Scientist: What is the target?

Colleague: A protein from Paracoccaceae annotated as a monoamine oxidase, possibly just one domain of it. The site combines a short helical stretch, two loops and residues from neighbouring strands.

Scientist: Here is the target sequence: MSLFYEDVQTGASYTTPVHRITETDIADFCRLTRDHHPLHTDAAYARGAGFPGLIAHGLYGLALMEGLKTELHLYDESSIASLGWDKVRFRTPLLANDIVHVEMDFVAKRESRGRGVVTEAVRLMRGADVVMDAEHVSLIRIRG

And the starting binder, a nanobody: EVQLVESGGGLVQAGGSLRLSCVASGITISGNIMAWYRQPPGNERDWVATIGDVWTLYADSVKGRFTVSRDNAKNTLYLQMNSLEPEDTATYYCWDAFNKIWGQGTLVTVSS

Predicted complex (target, then binder):
């Protein structure tokens, strides 16, 4: 069921299913973004840098947060646009073979020019550990 | 002139504890990614733990038993090892990933 502006309740929380990050996922992100830093492509290099193996890009984690959120289908009929991401912080390294999920809260909403502006607090979790967090700003329709 | 020197190794009974130190000279380790590795007799060097500025990572085999920490004022990296098991027997090395230098190692032997 799609949430329109009126349906959004500040303080409501949602959790996505888990996802395992694969070396293939990381390689695909390298190809798409052209970021082939050896930390993401060369396991020996990553180990030399002090990590147990390949690490994912911080920006891959950000993209994955949005992708996993869309699988909750909160805005299928109401979404107009993403207005941006604020306060993005990478807390811990994101590793190949990590099992992650997303937790989000609606933290604020306001009406602007006949549209709803919704602020979401979003966290990428590895078990109980926060890997990264940010705020996402969504523009959605008002039902009327 | 630039070196990492490990100390604190020795012989300990299973279930015991040791604290390893890695003192840096000629470089400052504050904020660096630093790691502990270990090399069991006759085996390859295995990753144990890594510390960054605000985070730590542990190998599954040591998680919950080992704690990595750093004292920036003393320019020293630590590894607290609790509930030691015979399979923890190895030479332990510290590694500074920013400066690409290894310590000389300290031997830990855990007896049954």
């Amino acid at each position: 069921m799609s949430l329109f502006y009126e349906d959004v309740q500040t303080g409501a929380s949602y959790t996505t299913p888990v996802h395992r990050i694969t070396e293939t996922d990381i390689a695909d992100f390298c190809r798409l973004t052209r970021d082939h830093h050896p930390l993401h492509t060369d396991a020996a290099y990553a180990r030399g840098a002090g990590f147990p193996g390949l690490i994912a890009h911080g920006l891959y984690g950000l993209a994955l947060m949005e992708g996993l959120k869309t699988e909750l289908h909160l805005y299928d009929e109401s979404s107009i646009a993403s207005l941006g991401w604020d306060k993005v912080r990478f807390r811990t390294p994101l590793l190949a073979n990590d099992i992650v999920h997303v937790e989000m809260d609606f933290v604020a909403k306001r009406e602007s020019r006949g549209r709803g502006v919704v602020t979401e607090a979003v966290r990428l979790m590895r078990g109980a550990d926060v890997v990264m967090d940010a705020e996402h700003v969504s523009l959605i329709r008002i039902r009327g | 002139e630039v070196q990492l020197v490990e100390s604190g190794g020795g012989l300990v009974q299973a279930g015991g504890s040791l604290r390893l130190s890695c003192v840096a000279s000629g470089i400052t380790i504050s904020g660096n990614i630093m790691a502990w590795y270990r090399q069991p007799p006759g085996n390859e060097r295995d990753w144990v733990a890594t510390i960054g500025d605000v985070w730590t990572l542990y190998a599954d085999s040591v998680k919950g038993r080992f704690t990595v920490s750093r004292d920036n004022a003393k320019n020293t990296l630590y590894l607290q090892m609790n509930s030691l098991e015979p399979e923890d027997t190895a030479t332990y090395y510290c590694w500074d990933a920013f400066n690409k230098i290894w310590g000389q190692g300290t031997l830990v032997t855990v007896s049954s």

Colleague: Numbering is sequential along each chain, not by an antibody scheme. All structures and outcomes here are computed, not measured. The starting binder rests on the target's Ala49, Gly50, Phe51, Pro52, Thr92 and Pro93.

Scientist: Is changing the binder's alanine 35 to lysine, in CDR1, worth pursuing?

Colleague: No, it is predicted to bind worse. Ala35 has no steady target contact, and the lysine design has no reliable pose. A long, charged side chain may be hard to accommodate here.

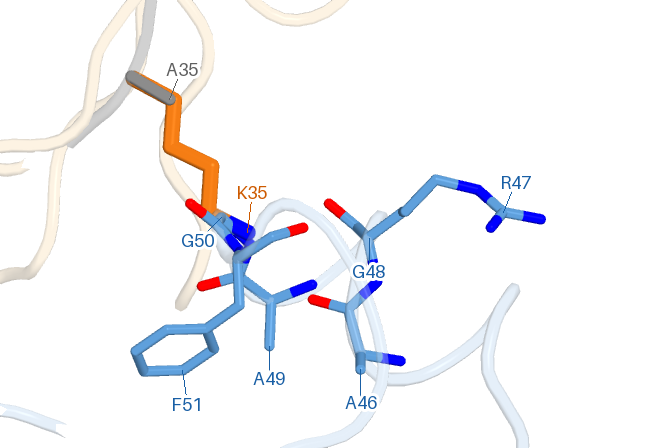
Alanine 35 to lysine, overlaid on the earlier pose near target Gly48 to Phe51, with the old side chain gray, the new orange and the target blue. In every panel, a dashed line is a polar contact in that particular model; the description keeps to bonds found in a majority of the models.

Scientist: Does leucine 57 to methionine, in CDR2, make a weaker or stronger partner?

Colleague: Weaker, the prediction suggests. Leu57 lies against the target's Pro93, whereas the methionine design cannot be placed with confidence. The starting design remains the running best.

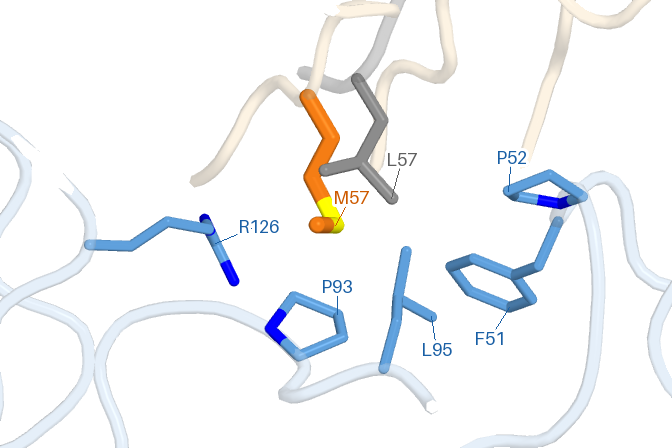
Leucine 57 to methionine, near target Phe51, Pro93 and Leu95.

Scientist: Is isoleucine 33 to asparagine, in CDR1, an upgrade or a downgrade?

Colleague: A large predicted upgrade, and the new running best. Ile33 packs against the target's Gly50 and Phe51; Asn33 instead hydrogen-bonds to the backbone of target Ala49. Small target residues leave their backbone accessible, which probably suits an amide better than a hydrocarbon.

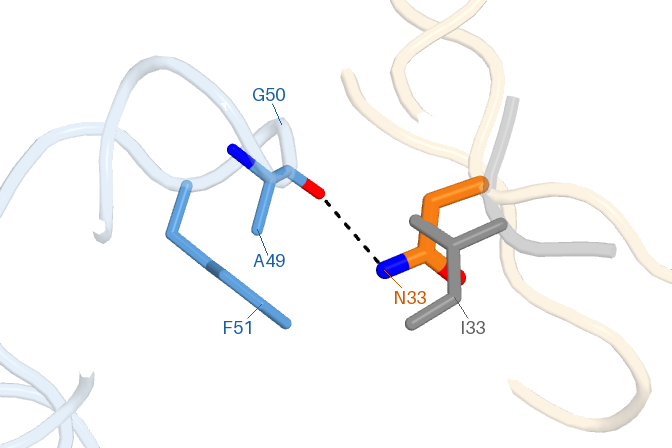
Isoleucine 33 to asparagine, beside target Ala49, Gly50 and Phe51.

Scientist: Is tryptophan 95 to tyrosine, in CDR3, worth pursuing?

Colleague: Yes, it is predicted to bind better, so it carries forward. The binder's Trp95 leans on the target's Gly48, while Tyr95 hydrogen-bonds to that residue's backbone. Again, a polar group seems to make good use of exposed main chain.

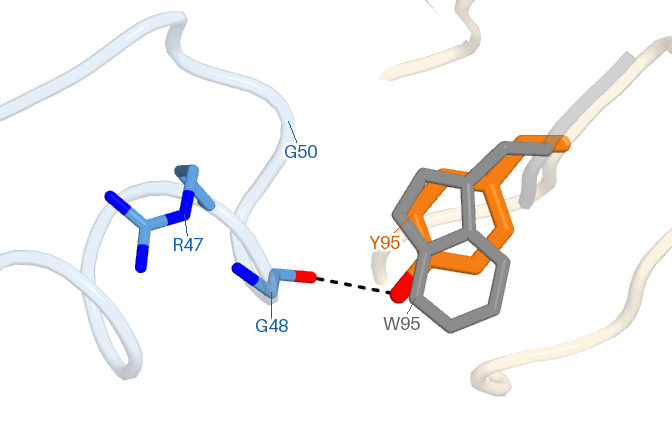
Tryptophan 95 to tyrosine, beside target Arg47, Gly48 and Gly50.

Scientist: Weaker or stronger with both valine 54 to phenylalanine, in CDR2, and alanine 97 to glycine, in CDR3?

Colleague: Stronger in the model, and both edits stay. Binder position 54 only grazes the target's Arg91 either way. Ala97 packs against target Ala49, while Gly97 just brushes Gly48 to Gly50. The binder's Tyr95 gains packing on Gly50, while its Thr50 loses packing there and Leu57 leaves target Phe51. The interface may settle differently, but neither edit can be credited alone.

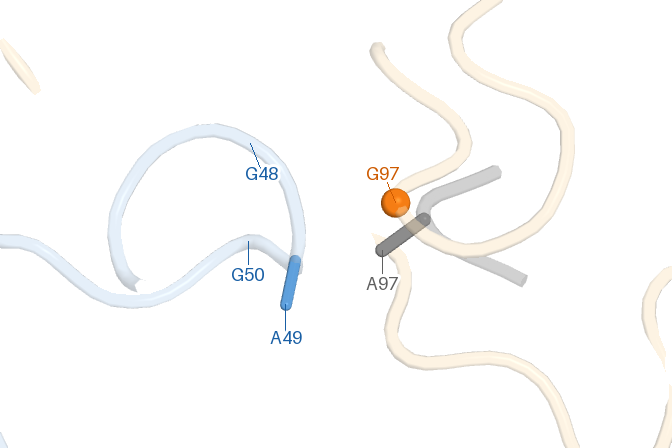
Alanine 97 to glycine, beside target Gly48, Ala49 and Gly50.

Scientist: Is glycine 97 to tyrosine an upgrade or a downgrade?

Colleague: A steep predicted downgrade. Glycine's light touch on the target's Gly48 to Gly50 gives way to an uncertain pose. There may be no room for a ring.

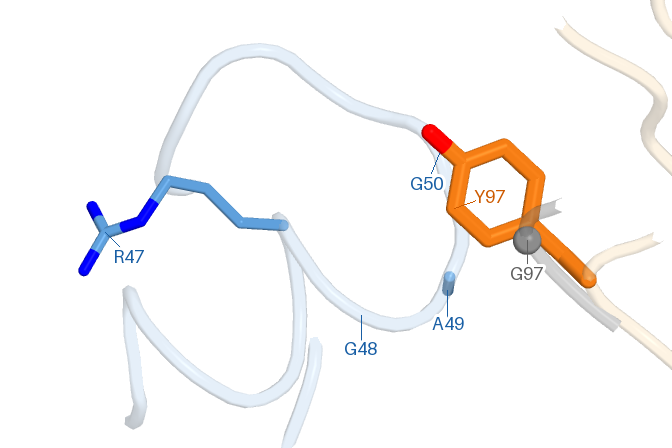
Glycine 97 to tyrosine, near target Arg47 to Gly50.

Scientist: Is tryptophan 55 to asparagine, in CDR2, together with tyrosine 95 to phenylalanine worth pursuing?

Colleague: No, predicted binding is far worse, with no dependable pose. In the running best, Trp55 covers the target's Phe51, Thr92 and Pro93, and Tyr95 hydrogen-bonds to target Gly48. The edits remove a broad ring and a hydroxyl at once, so either or both could be responsible.

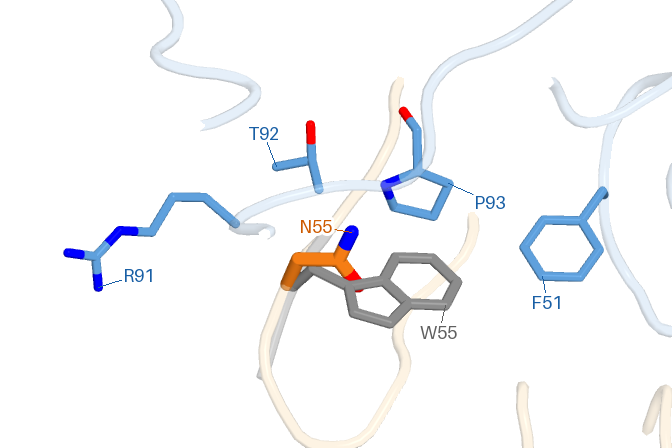
Tryptophan 55 to asparagine, overlaid on the earlier pose near target Phe51, Thr92 and Pro93.

Scientist: On the present running best, is leucine 57 to methionine weaker or stronger?

Colleague: Weaker, as modelled, so leucine stays. Both side chains pack against the target's Pro93 and Leu95, though the binder's Tyr95 loses its packing on target Gly50. Methionine's flexibility may cost something, but the contacts offer no clear explanation.

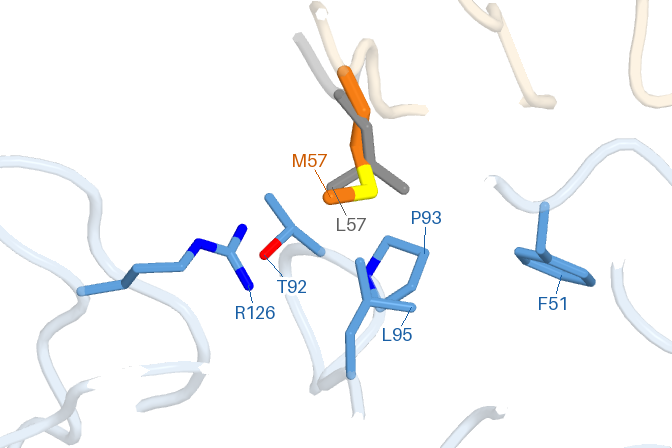
Leucine 57 to methionine, near target Thr92, Pro93 and Leu95.

Scientist: Upgrade or downgrade for glycine 97 to tryptophan?

Colleague: A large downgrade in the prediction, without a trustworthy pose. The largest side chain probably cannot fit where glycine skims the target's Gly48 to Gly50.

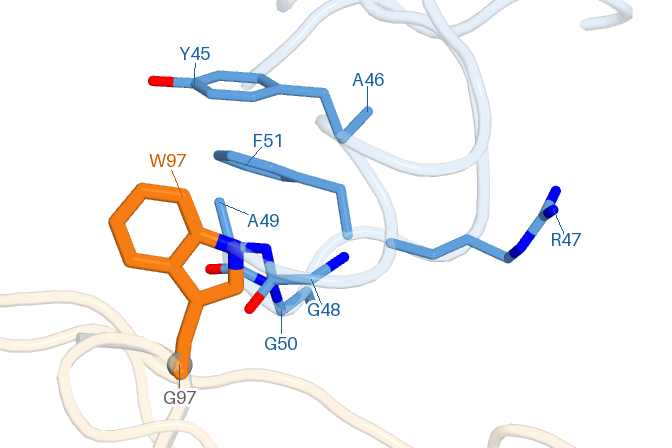
Glycine 97 to tryptophan, overlaid on the earlier pose near target Tyr45 to Phe51.

Scientist: Is asparagine 33 to aspartate worth pursuing?

Colleague: No, it is expected to bind worse. The hydrogen bond to the target's Ala49 disappears, and Asp33 only grazes Ala49 and Phe51, although the binder's Leu57 regains contact with Phe51. Aspartate has asparagine's shape but cannot normally donate a hydrogen bond, which suggests this spot needs a donor.

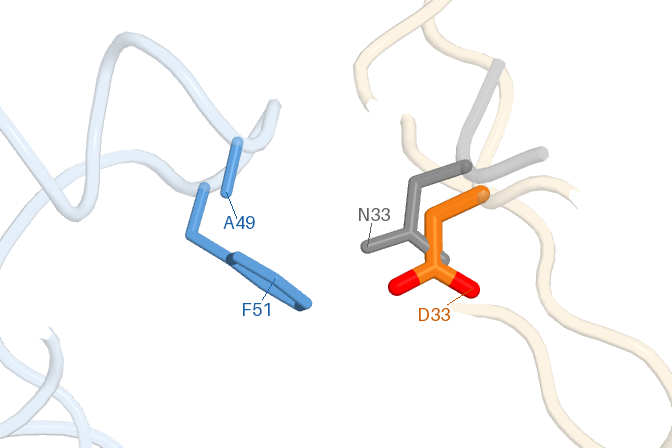
Asparagine 33 to aspartate, beside target Ala49 and Phe51.

Scientist: Does leucine 57 to lysine make a weaker or stronger partner?

Colleague: Much weaker, by prediction. Leucine's packing on the target's Pro93 and Leu95 is replaced by no convincing pose. A charge probably sits badly on that nonpolar patch.

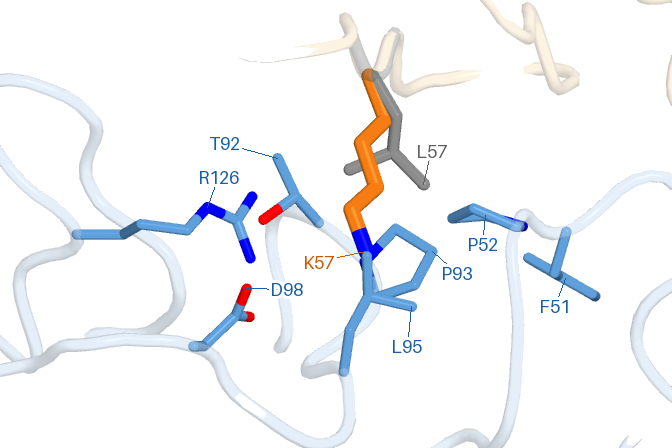
Leucine 57 to lysine, overlaid on the earlier pose near target Pro93, Leu95 and Arg126.

Scientist: Is glycine 97 to methionine an upgrade or a downgrade?

Colleague: A large computed downgrade, with the pose uncertain. Even a flexible chain appears too big for the space against the target's Gly48 to Gly50.

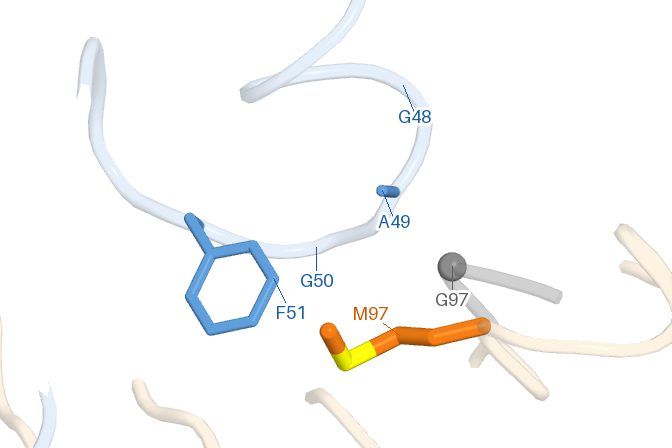
Glycine 97 to methionine, near target Gly48 to Phe51.

Scientist: Is alanine 35 to valine worth pursuing?

Colleague: Yes, it is predicted to bind better and becomes the running best. Ala35 now just reaches the target's Gly50, and Val35 packs against it, while the binder's Tyr95 gives up that contact. Valine plausibly fills a small gap that would not suit the long, charged lysine.

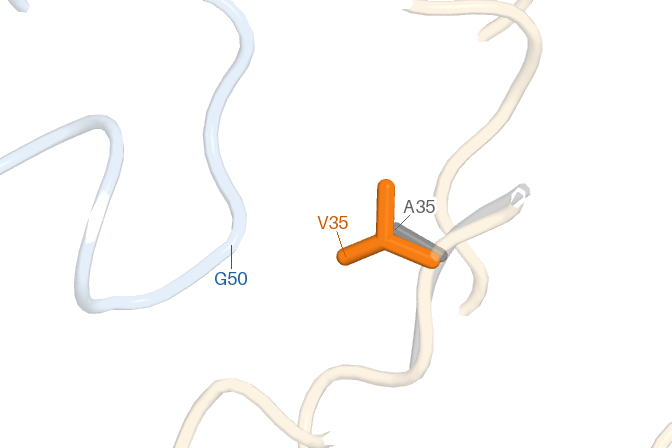
Alanine 35 to valine, beside target Gly50.

Scientist: Weaker or stronger with threonine 50 to arginine and leucine 57 to valine, both in CDR2?

Colleague: Far weaker in the model, with no reliable pose. In the running best, Thr50 hydrogen-bonds to the backbone of target Gly50, and Leu57 rests on target Pro93. Arginine may crowd the first contact and valine fall short of the second, but their effects cannot be separated.

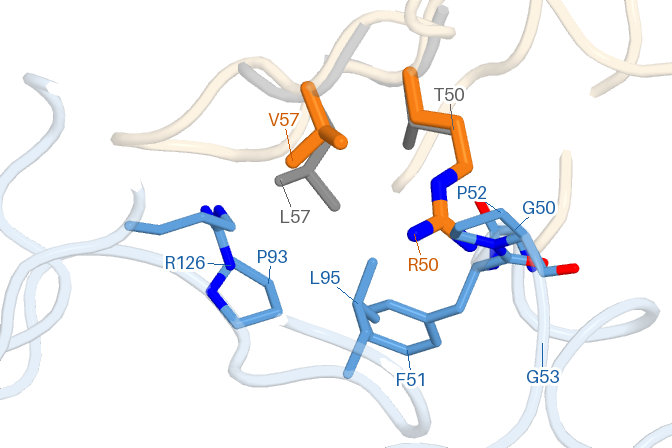
Leucine 57 to valine and threonine 50 to arginine, overlaid on the earlier pose near target Gly50, Phe51 and Pro93.

Scientist: Upgrade or downgrade for glycine 97 to isoleucine?

Colleague: A large predicted downgrade, again lacking a credible pose. A branched chain seems to fit no better beside the target's Gly48 to Gly50 than the other bulky replacements.

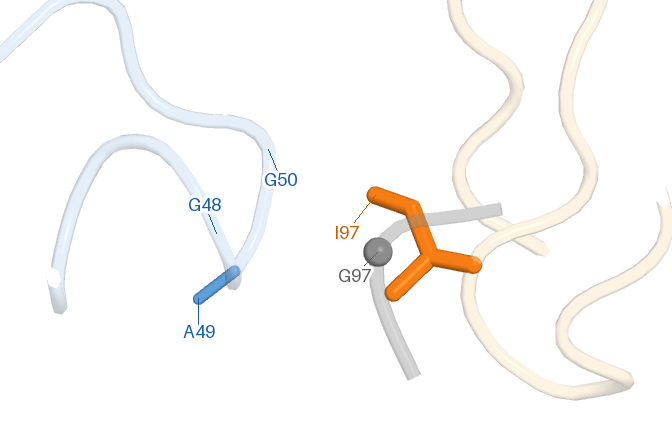
Glycine 97 to isoleucine, near target Gly48, Ala49 and Gly50.

Scientist: Which design is best overall?

Colleague: The one carrying Asn33, Val35, Phe54, Tyr95 and Gly97. It is predicted to bind far better than the start, with a confidently modelled interface. Its sequence is: EVQLVESGGGLVQAGGSLRLSCVASGITISGNNMVWYRQPPGNERDWVATIGDFWTLYADSVKGRFTVSRDNAKNTLYLQMNSLEPEDTATYYCYDGFNKIWGQGTLVTVSS

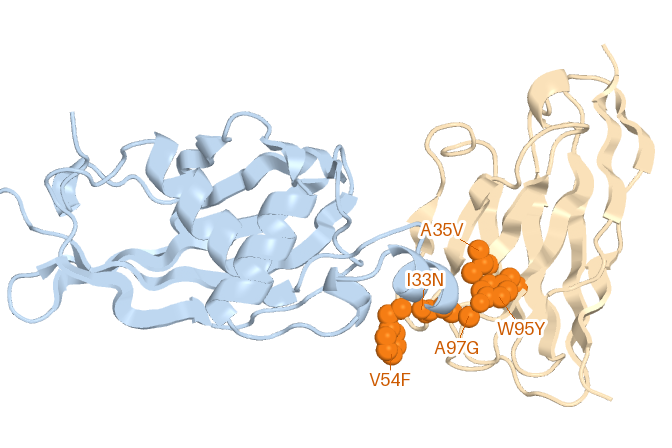
The final complex, with the target pale blue, the binder pale orange and the changed side chains as orange spheres.

Scientist: So what does this target want from a binder?

Colleague: The predictions favor hydrogen bonds to its exposed backbone: from the binder's Asn33 to Ala49, Thr50 to Gly50, and Tyr95 and Lys100 to Gly48. They favor compact nonpolar valine at binder position 35, against Gly50, and very little bulk at 97.

Alongside these comes nonpolar packing, with the binder's Trp47 on Pro52, Trp55 across Phe51, Thr92 and Pro93, and Leu57 on Pro93. Its Lys63 adds a salt bridge to target Asp129. Of these four, only position 57 is edited alone, and leucine beats both methionine and lysine.

On the binder, the predictions argue against large side chains at 97, aspartate or isoleucine at 33, lysine at 35 or 57, and giving up Trp55 with Tyr95, or Thr50 with Leu57.